# Nanobody design against 5-carboxymethyl-2-hydroxymuconate isomerase

The target is 5-carboxymethyl-2-hydroxymuconate isomerase from Legionellaceae.

Target sequence: MPHLILECSQDIHAHIDFKALFRIFHELLAEQLPTQITNCKSRVIVFDQTYAGSQCASYTHLHLTIKIMPGRAAALKQTITQQILRLLDETIKKLAVKHATISVEMIDLADNYVKLNG

Starting nanobody (VHH), numbered sequentially along the chain: QVQLQESGGGLVQAGGSLRLSCAASGSISGALQVGWYRQAPGKQRELVAAIYSKGVTNYANSVKGRFTISRDNAANTVYLQMNSLKPEDTAVYYCNVAYLRGASGLADYWGQGTQVTVSS

Predicted structure:
Amino acid sequence: MPHLILECSQDIHAHIDFKALFRIFHELLAEQLPTQITNCKSRVIVFDQTYAGSQCASYTHLHLTIKIMPGRAAALKQTITQQILRLLDETIKKLAVKHATISVEMIDLADNYVKLNG
Amino acid sequence: QVQLQESGGGLVQAGGSLRLSCAASGSISGALQVGWYRQAPGKQRELVAAIYSKGVTNYANSVKGRFTISRDNAANTVYLQMNSLKPEDTAVYYCNVAYLRGASGLADYWGQGTQVTVSS
């Protein structure tokens, strides 16, 4: 049951079509994990209170957490996260933001994961 | 695959106006970005104005308040209205349409460019 949680800084969120991105990510995961596309669920969290390193200034950042059922090889997870990272980077480059950071991680859902209705 | 054809460039005196048009051979309604870039001699190509898929616009600081980007999705056409032109605006102007096409990533299309020359 892939969960995709995209944290996005407020300064860029209005420029990004998240539904278009999530559709592409769901198609990619359905093919490559694999999984059924109907299992994929995504959401964006917009944040505006930030602190980076020893600075108090706001920063531009995207962080995507992908939670999947256990059992996939580490190399497969690495390949998928790198592909998604590149897609996010291409999207950000079109926004003409000089210095944005992007991170992607894929983690296994806990053994006690349960869901209702699907 | 998507072809872009610019028109409306030319020679204009400082303070004048031009309207650039870019006709696309395919739909622009699903584009990640439609935009105008420019390149002056000896300089790198720079973004002038863009419309993103959600309708949000972005302008280079040097053109804010003077230039307006717009689009007509039914006509698959992007426009750049350029007012209060300055000699510094002299450049080749390029239309750009970009799509995010699944796992293959960004599909980026460019026109051949149209010359804008602003005389003092």

All structures and binding outcomes described here are computational predictions, and none has been measured.

## Round 1: L100→I, G102→I and G105→L

The starting design serves as the first reference, and three substitutions alter its CDR3. Binder L100 rests against target L21 and I24, while G102 grazes target I24 and L87, and G105 grazes target L87 and E90.

The combination is expected to hurt binding badly. The variant has no reliable placement on the target, so its contacts cannot be read. Two bulky side chains in place of glycines may distort the loop, and isoleucine may fit position 100 less well than leucine, but these effects cannot be separated.

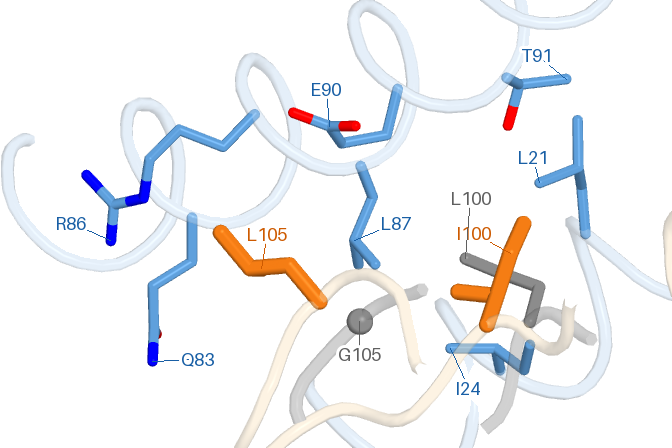
Binder L100→I and G105→L, with old side chains in gray and new ones in orange, beside target L21, I24, Q83, R86, L87, E90 and T91 in blue. The close-ups each come from a single predicted structure, whose polar contacts are dashed; the text counts only contacts that most of the models share.

## Round 2: K54→V

In CDR2, binder K54 hydrogen-bonds to the backbone of target I16 and lies against I16 and D17. Valine is shorter and uncharged.

Predicted binding is about the same, and the reference keeps its lysine. The nanobody docks differently, however, with V54 against target R86 and L87. A similar result from a different pose does not show that valine can do the job of lysine at the original site.

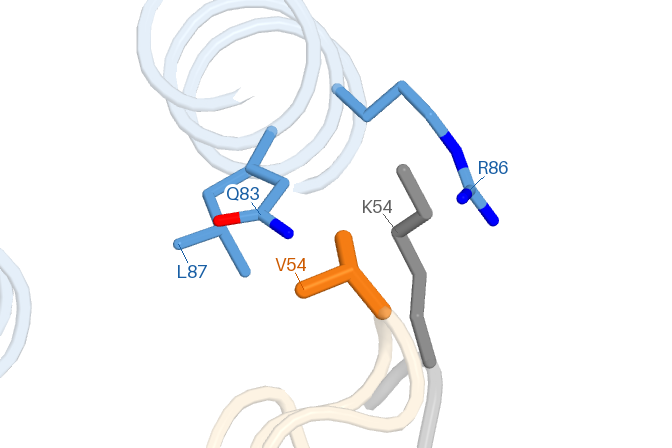
Binder K54→V near target Q83, R86 and L87, with the old binder superimposed on the new pose.

## Round 3: G102→K and L106→F

Binder G102 has only light contact with target I24 and L87. Further along CDR3, L106 lies against target E90 and K94, and its backbone hydrogen-bonds to E90.

Together these substitutions are expected to hurt severely, and no dependable pose emerges. A long, charged lysine may be unwelcome beside hydrophobic residues, or the rigid phenyl ring may not fit where leucine does.

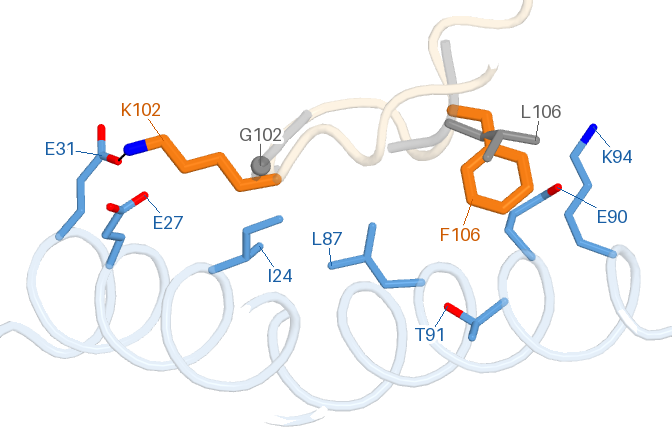
Binder G102→K and L106→F with target I24, E27, E31, L87, E90, T91 and K94.

## Round 4: G105→D and L106→I

Aspartate replaces binder G105, which brushes target L87 and E90. Isoleucine replaces L106, which contacts target E90 and K94.

The pair is expected to hurt, and the bound arrangement becomes uncertain. Repulsion between the aspartate and target E90 is one plausible cause. Another is that branching close to the backbone at position 106 disturbs the hydrogen bond made there.

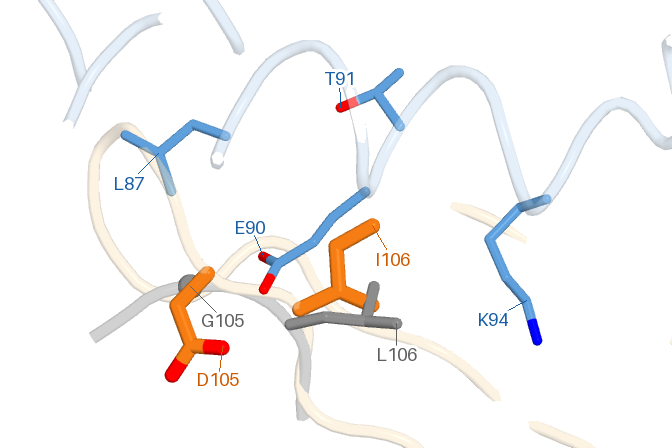
Binder G105→D and L106→I near target L87, E90, T91 and K94, with the variant overlaid on the reference pose.

## Round 5: V56→F

Binder V56, in CDR2, sits against target A14 and H15. Phenylalanine keeps the position hydrophobic while making it much larger.

This single substitution is expected to hurt. The nanobody can no longer be placed with confidence, which suggests that there is too little room for a ring against this part of the target helix.

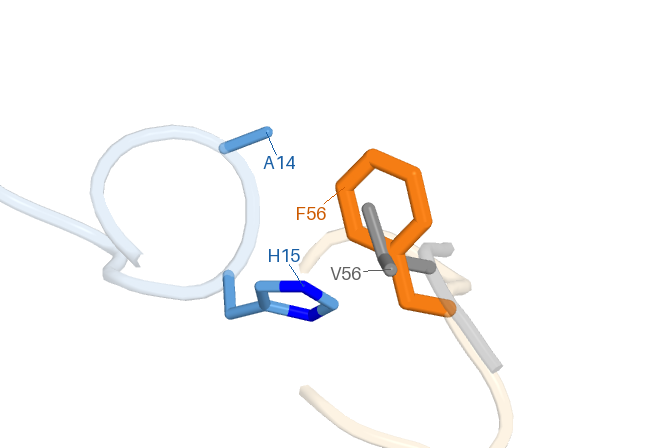
Binder V56→F beside target A14 and H15.

## Round 6: V56→L, G105→N and L106→G

This round alters two loops. Binder V56 contacts target A14 and H15, G105 skims target L87 and E90, and L106 lies across target E90 and K94.

The three substitutions are expected to hurt a great deal, leaving no trustworthy pose. Glycine at 106 removes a packing side chain and may loosen CDR3, while the larger residues at 56 and 105 may crowd the interface. Any of them could be responsible.

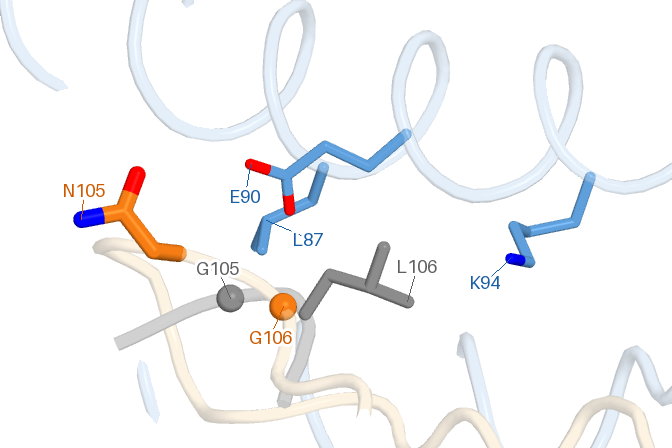
Binder G105→N and L106→G near target L87, E90 and K94, with the variant overlaid on the reference pose.

## Round 7: Q33→Y and V56→L

Binder Q33, in CDR1, leans on target K94, and V56 meets target A14 and H15. Both side chains grow.

Binding is expected to be badly hurt, and the docking is too uncertain to interpret. Crowding at position 56 would agree with round 5, although the tyrosine is not tested alone and may also contribute.

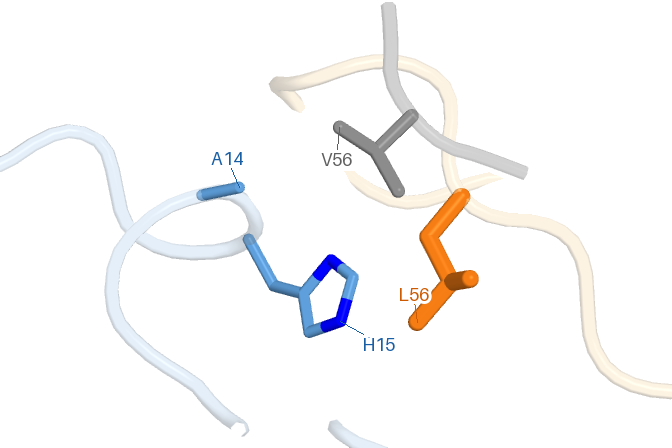
Binder V56→L beside target A14 and H15.

## Round 8: Y52→F and K54→R

Both CDR2 substitutions are chemically conservative. Binder Y52 nestles among target H15, K94 and L95 and hydrogen-bonds to the K94 backbone. Binder K54 bonds to the backbone of target I16 and touches D17.

The pair is expected to hurt greatly, so the starting design remains the reference. No reliable pose is found. Phenylalanine lacks the tyrosine hydroxyl and arginine presents its charge in a different geometry, so both bonds to the target backbone may be compromised.

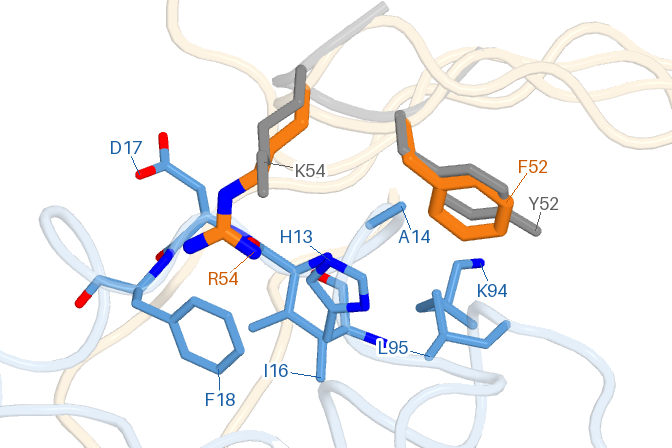
Binder Y52→F and K54→R, overlaid on the reference pose, with target H13, A14, I16, D17, F18, K94 and L95.

## Round 9: Q33→F and N96→D

Both positions face target K94. Binder Q33 packs against it, and N96, in CDR3, forms a hydrogen bond with it.

These substitutions are expected to help, and the variant becomes the reference. F33 keeps the packing against target K94, while D96 makes a salt bridge to it. Elsewhere, binder S53 gains a hydrogen bond to target D17, and binder L32 loses contact with target T91. An aromatic ring suits the hydrocarbon stem of lysine and a carboxylate suits its charged tip, so either substitution could account for the gain.

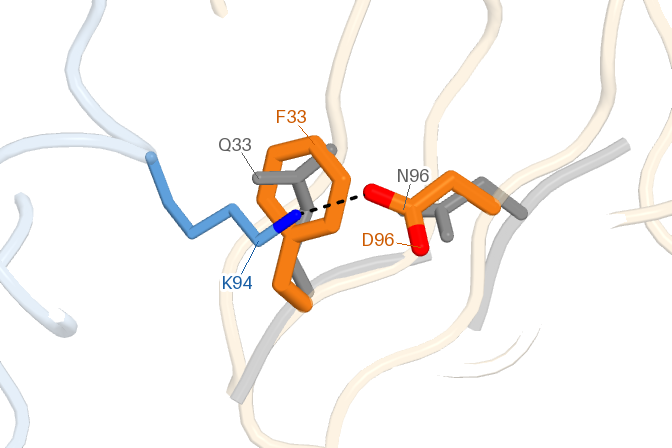
Binder Q33→F and N96→D around target K94.

## Round 10: G102→A

Alanine adds a methyl group at binder G102, which only just reaches target I24 and L87.

The expected effect is neutral, and the substitution is not carried forward. A102 contacts target E27, binder L32 and F33 reach target L95, and binder A98 reaches target K94. Meanwhile, binder Y52 loses its packing and hydrogen bond with target K94, and framework L47 parts from target A96. The gains and losses may roughly cancel.

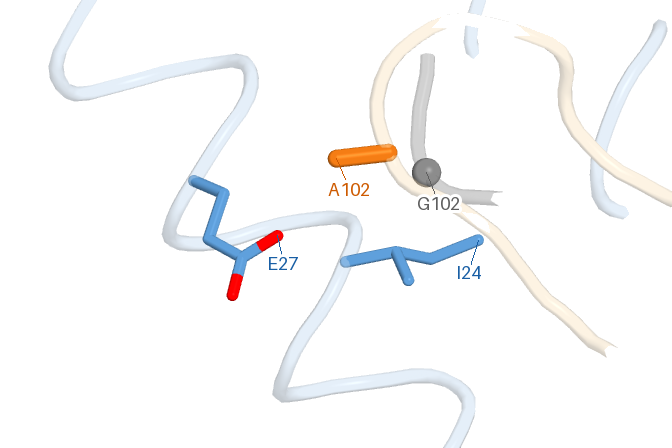
Binder G102→A with target I24 and E27.

## Round 11: Y52→F

This substitution removes only the hydroxyl of binder Y52, the residue that contacts target H15, K94 and L95 and bonds to the K94 backbone.

Removing it is expected to hurt. F52 keeps the same packing partners but lacks the hydrogen bond. Binder N58 gains a bond to target H15, while binder L47 leaves target A96 and the backbone of binder A103 loses a bond to target R86. The hydroxyl probably helps to seat the nanobody. Its bond may not be the whole explanation, since round 10 loses that bond at no net cost.

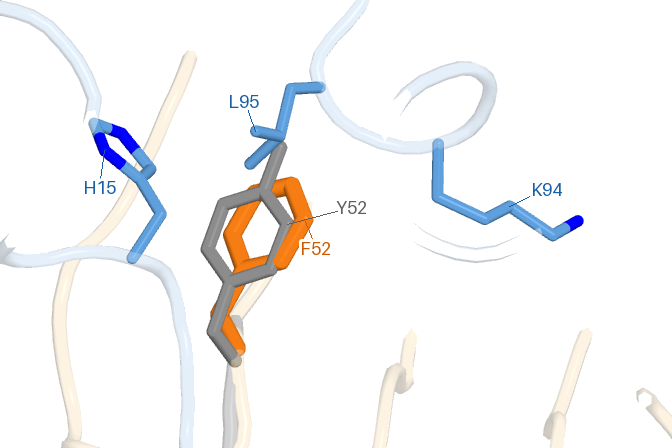
Binder Y52→F among target H15, K94 and L95.

## Round 12: V56→A, D96→N and G102→S

Binder V56, against target A14 and H15, becomes smaller. D96, salt-bridged to target K94, reverts to asparagine, and G102, at the edge of target I24 and L87, gains a small polar side chain.

This set is expected to help substantially and gives a new reference. A56 touches target H15, N96 hydrogen-bonds to target K94, and S102 makes as little contact as glycine did. Binder L100 now reaches target L87, and binder A103 reaches target L28 while losing its backbone bond to target R86.

Less bulk at 56 or an altered loop shape at 102 may let CDR3 settle onto the hydrophobic surface, though no single substitution can be credited. The salt bridge at 96 is evidently dispensable in this combination.

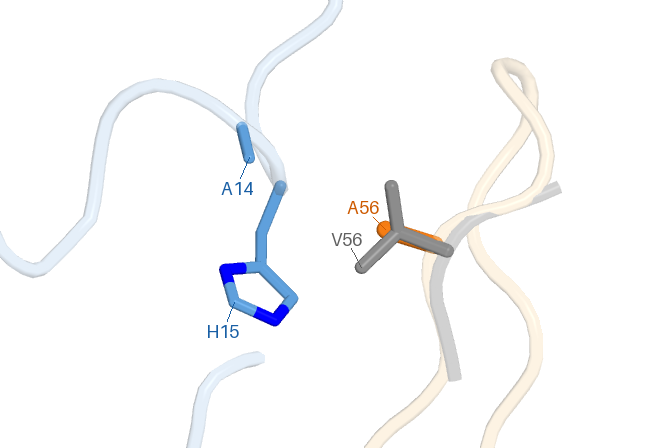
Binder V56→A beside target A14 and H15.

## Round 13: R101→S and A103→W

In CDR3, R101 makes only glancing contact with target I24. Binder A103 sits on target L28 and Q83, with a hydrogen bond from its backbone to Q83.

The pair is expected neither to help nor to hurt, so the reference stands. S101 remains marginal, while W103 keeps the contacts of alanine and extends to target E27 and E31. These charged residues may offer little to a large hydrophobic ring, or the loss of arginine may mask a benefit.

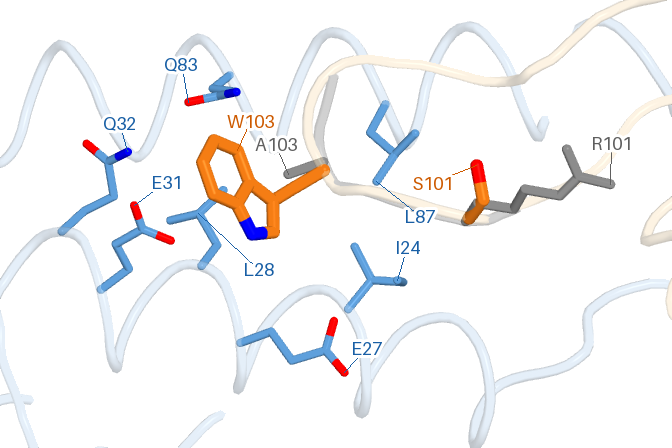
Binder R101→S and A103→W with target I24, E27, L28, E31, Q32, Q83 and L87.

## Round 14: F33→K, A56→V and L100→I

Each CDR receives one substitution. Binder F33 lies against target K94, A56 against target H15, and L100 against target A20, L21, I24 and L87.

The expectation is that these hurt severely, and the variant has no credible placement. Lysine at 33 could repel target K94, and valine restores bulk at 56. L100→I also appears in the poor result of round 1, which casts suspicion on it without isolating its effect.

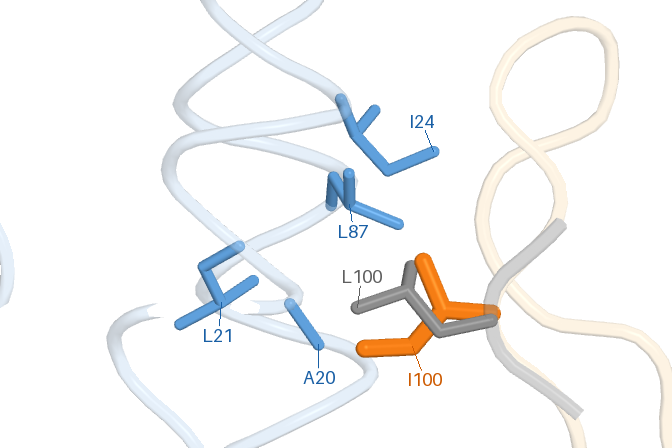
Binder L100→I near target A20, L21, I24 and L87, with the variant overlaid on the reference pose.

## Round 15: A103→I

Binder A103, which touches target L28 and Q83 and bonds to Q83 through its backbone, becomes a larger, branched aliphatic residue.

On its own, this substitution is expected to help, and it is carried into the reference. I103 contacts target I24, F25, L28, Q83, I84 and L87, although the backbone bond is no longer seen. Binder A56 also picks up target A14. Isoleucine appears to fill a mostly hydrophobic groove between two helices, whereas the tryptophan of round 13 spreads toward acidic residues without reaching target F25 or I84.

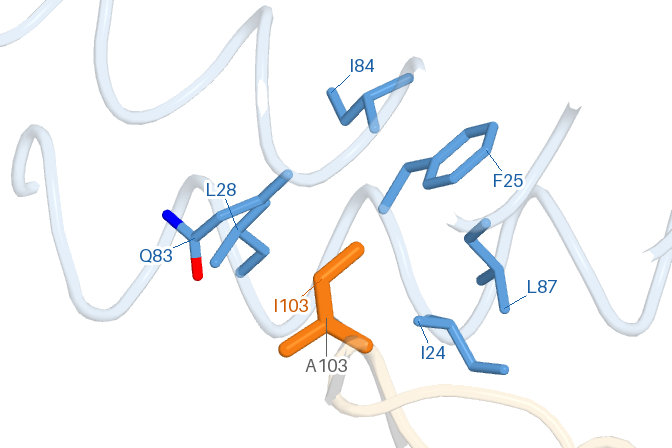
Binder A103→I among target I24, F25, L28, Q83, I84 and L87.

## Round 16: Y52→S

Serine retains a hydroxyl but drops the ring of binder Y52, which packs with target H15, K94 and L95 and bonds to the K94 backbone.

The substitution is expected to hurt and is not kept. S52 only grazes target A14, H15 and L95, and the hydrogen bonds from binder S53 to target D17 and from the binder T57 backbone to target H15 disappear. New contacts from binder L32 and A98 to target T91 and K94, respectively, do not compensate. The ring probably supplies both packing and the reach that the hydroxyl needs.

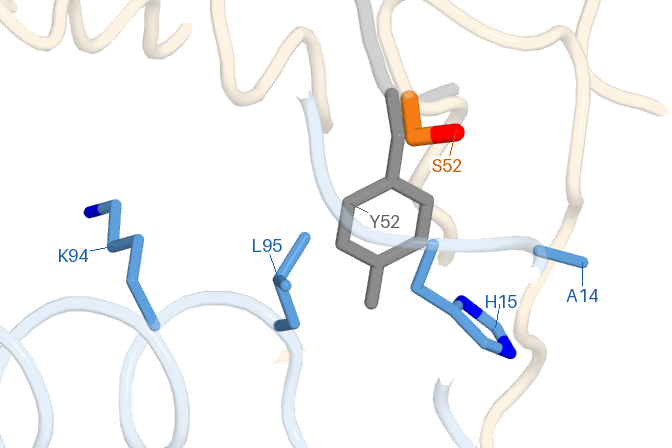
Binder Y52→S with target A14, H15, K94 and L95.

## Round 17: Y52→S and A98→W

Serine again replaces binder Y52 among target H15, K94 and L95. Tryptophan also replaces A98, a CDR3 residue that scarcely meets target K94.

This pairing is expected to hurt considerably, and the reference is unchanged. W98 lies across target L87, E90, T91 and K94, S52 touches target H15, and CDR1 gains contacts. However, binder I103 loses target F25, and the backbones of binder T57 and L106 lose their bonds to target H15 and E90. The tryptophan may displace CDR3, compounding the loss of tyrosine.

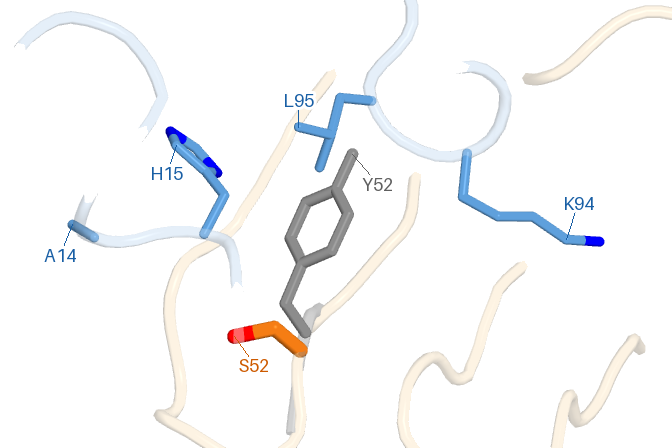
Binder Y52→S in the double variant, with target A14, H15, K94 and L95.

## The final design and what the target wants

The best design is the reference from round 15, which differs from the start by Q33→F, V56→A, G102→S and A103→I. Together these are expected to help binding greatly, and the interface is predicted with confidence.

Final sequence: QVQLQESGGGLVQAGGSLRLSCAASGSISGALFVGWYRQAPGKQRELVAAIYSKGATNYANSVKGRFTISRDNAANTVYLQMNSLKPEDTAVYYCNVAYLRSISGLADYWGQGTQVTVSS

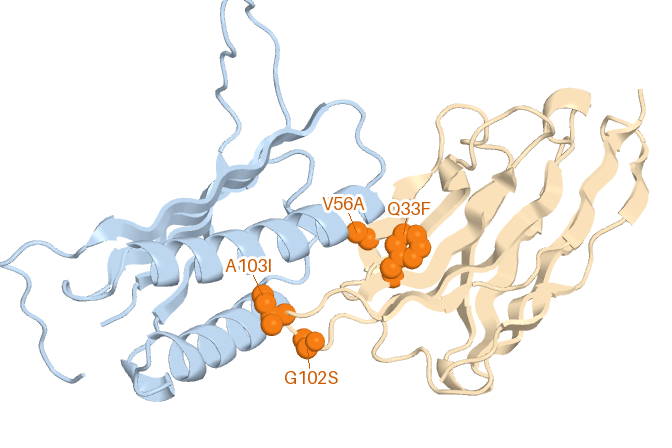
The final complex, with the target in pale blue, the binder in pale orange and the side chains that differ from the start as orange spheres.

The predictions favor aliphatic CDR3 side chains on the hydrophobic surface between two target helices. Binder L100 covers target A20, L21, I24 and L87, and binder I103 extends that coverage to F25, L28, Q83 and I84. A103→I is the only substitution predicted to help in isolation.

They also favor surrounding target K94. Binder F33 and L106 pack against it, N96 offers a hydrogen bond and D108 a salt bridge, while the L106 backbone bonds to nearby target E90. Binder position 52 does best as tyrosine, with a ring against target H15 and L95 and a hydroxyl that reaches the K94 backbone.

In the rest of CDR2, the favored design has a small residue at 56, facing target A14 and H15, amid polar contacts. Binder S53 bonds to target D17, the binder T57 backbone to target H15, and binder K54 and N58 to the backbones of target I16 and L95.

The clearest things to avoid, according to the predictions, are phenylalanine or serine at binder position 52 and a large ring at 56. Lysine at 33, tryptophan at 98, isoleucine at 100, large residues at 102 and replacements of G105 or L106 are also suspect, though they are tested only in combinations. Extra contacts alone do not improve predicted binding, and added bulk seems useful where it fits the hydrophobic groove and leaves the other anchors in place.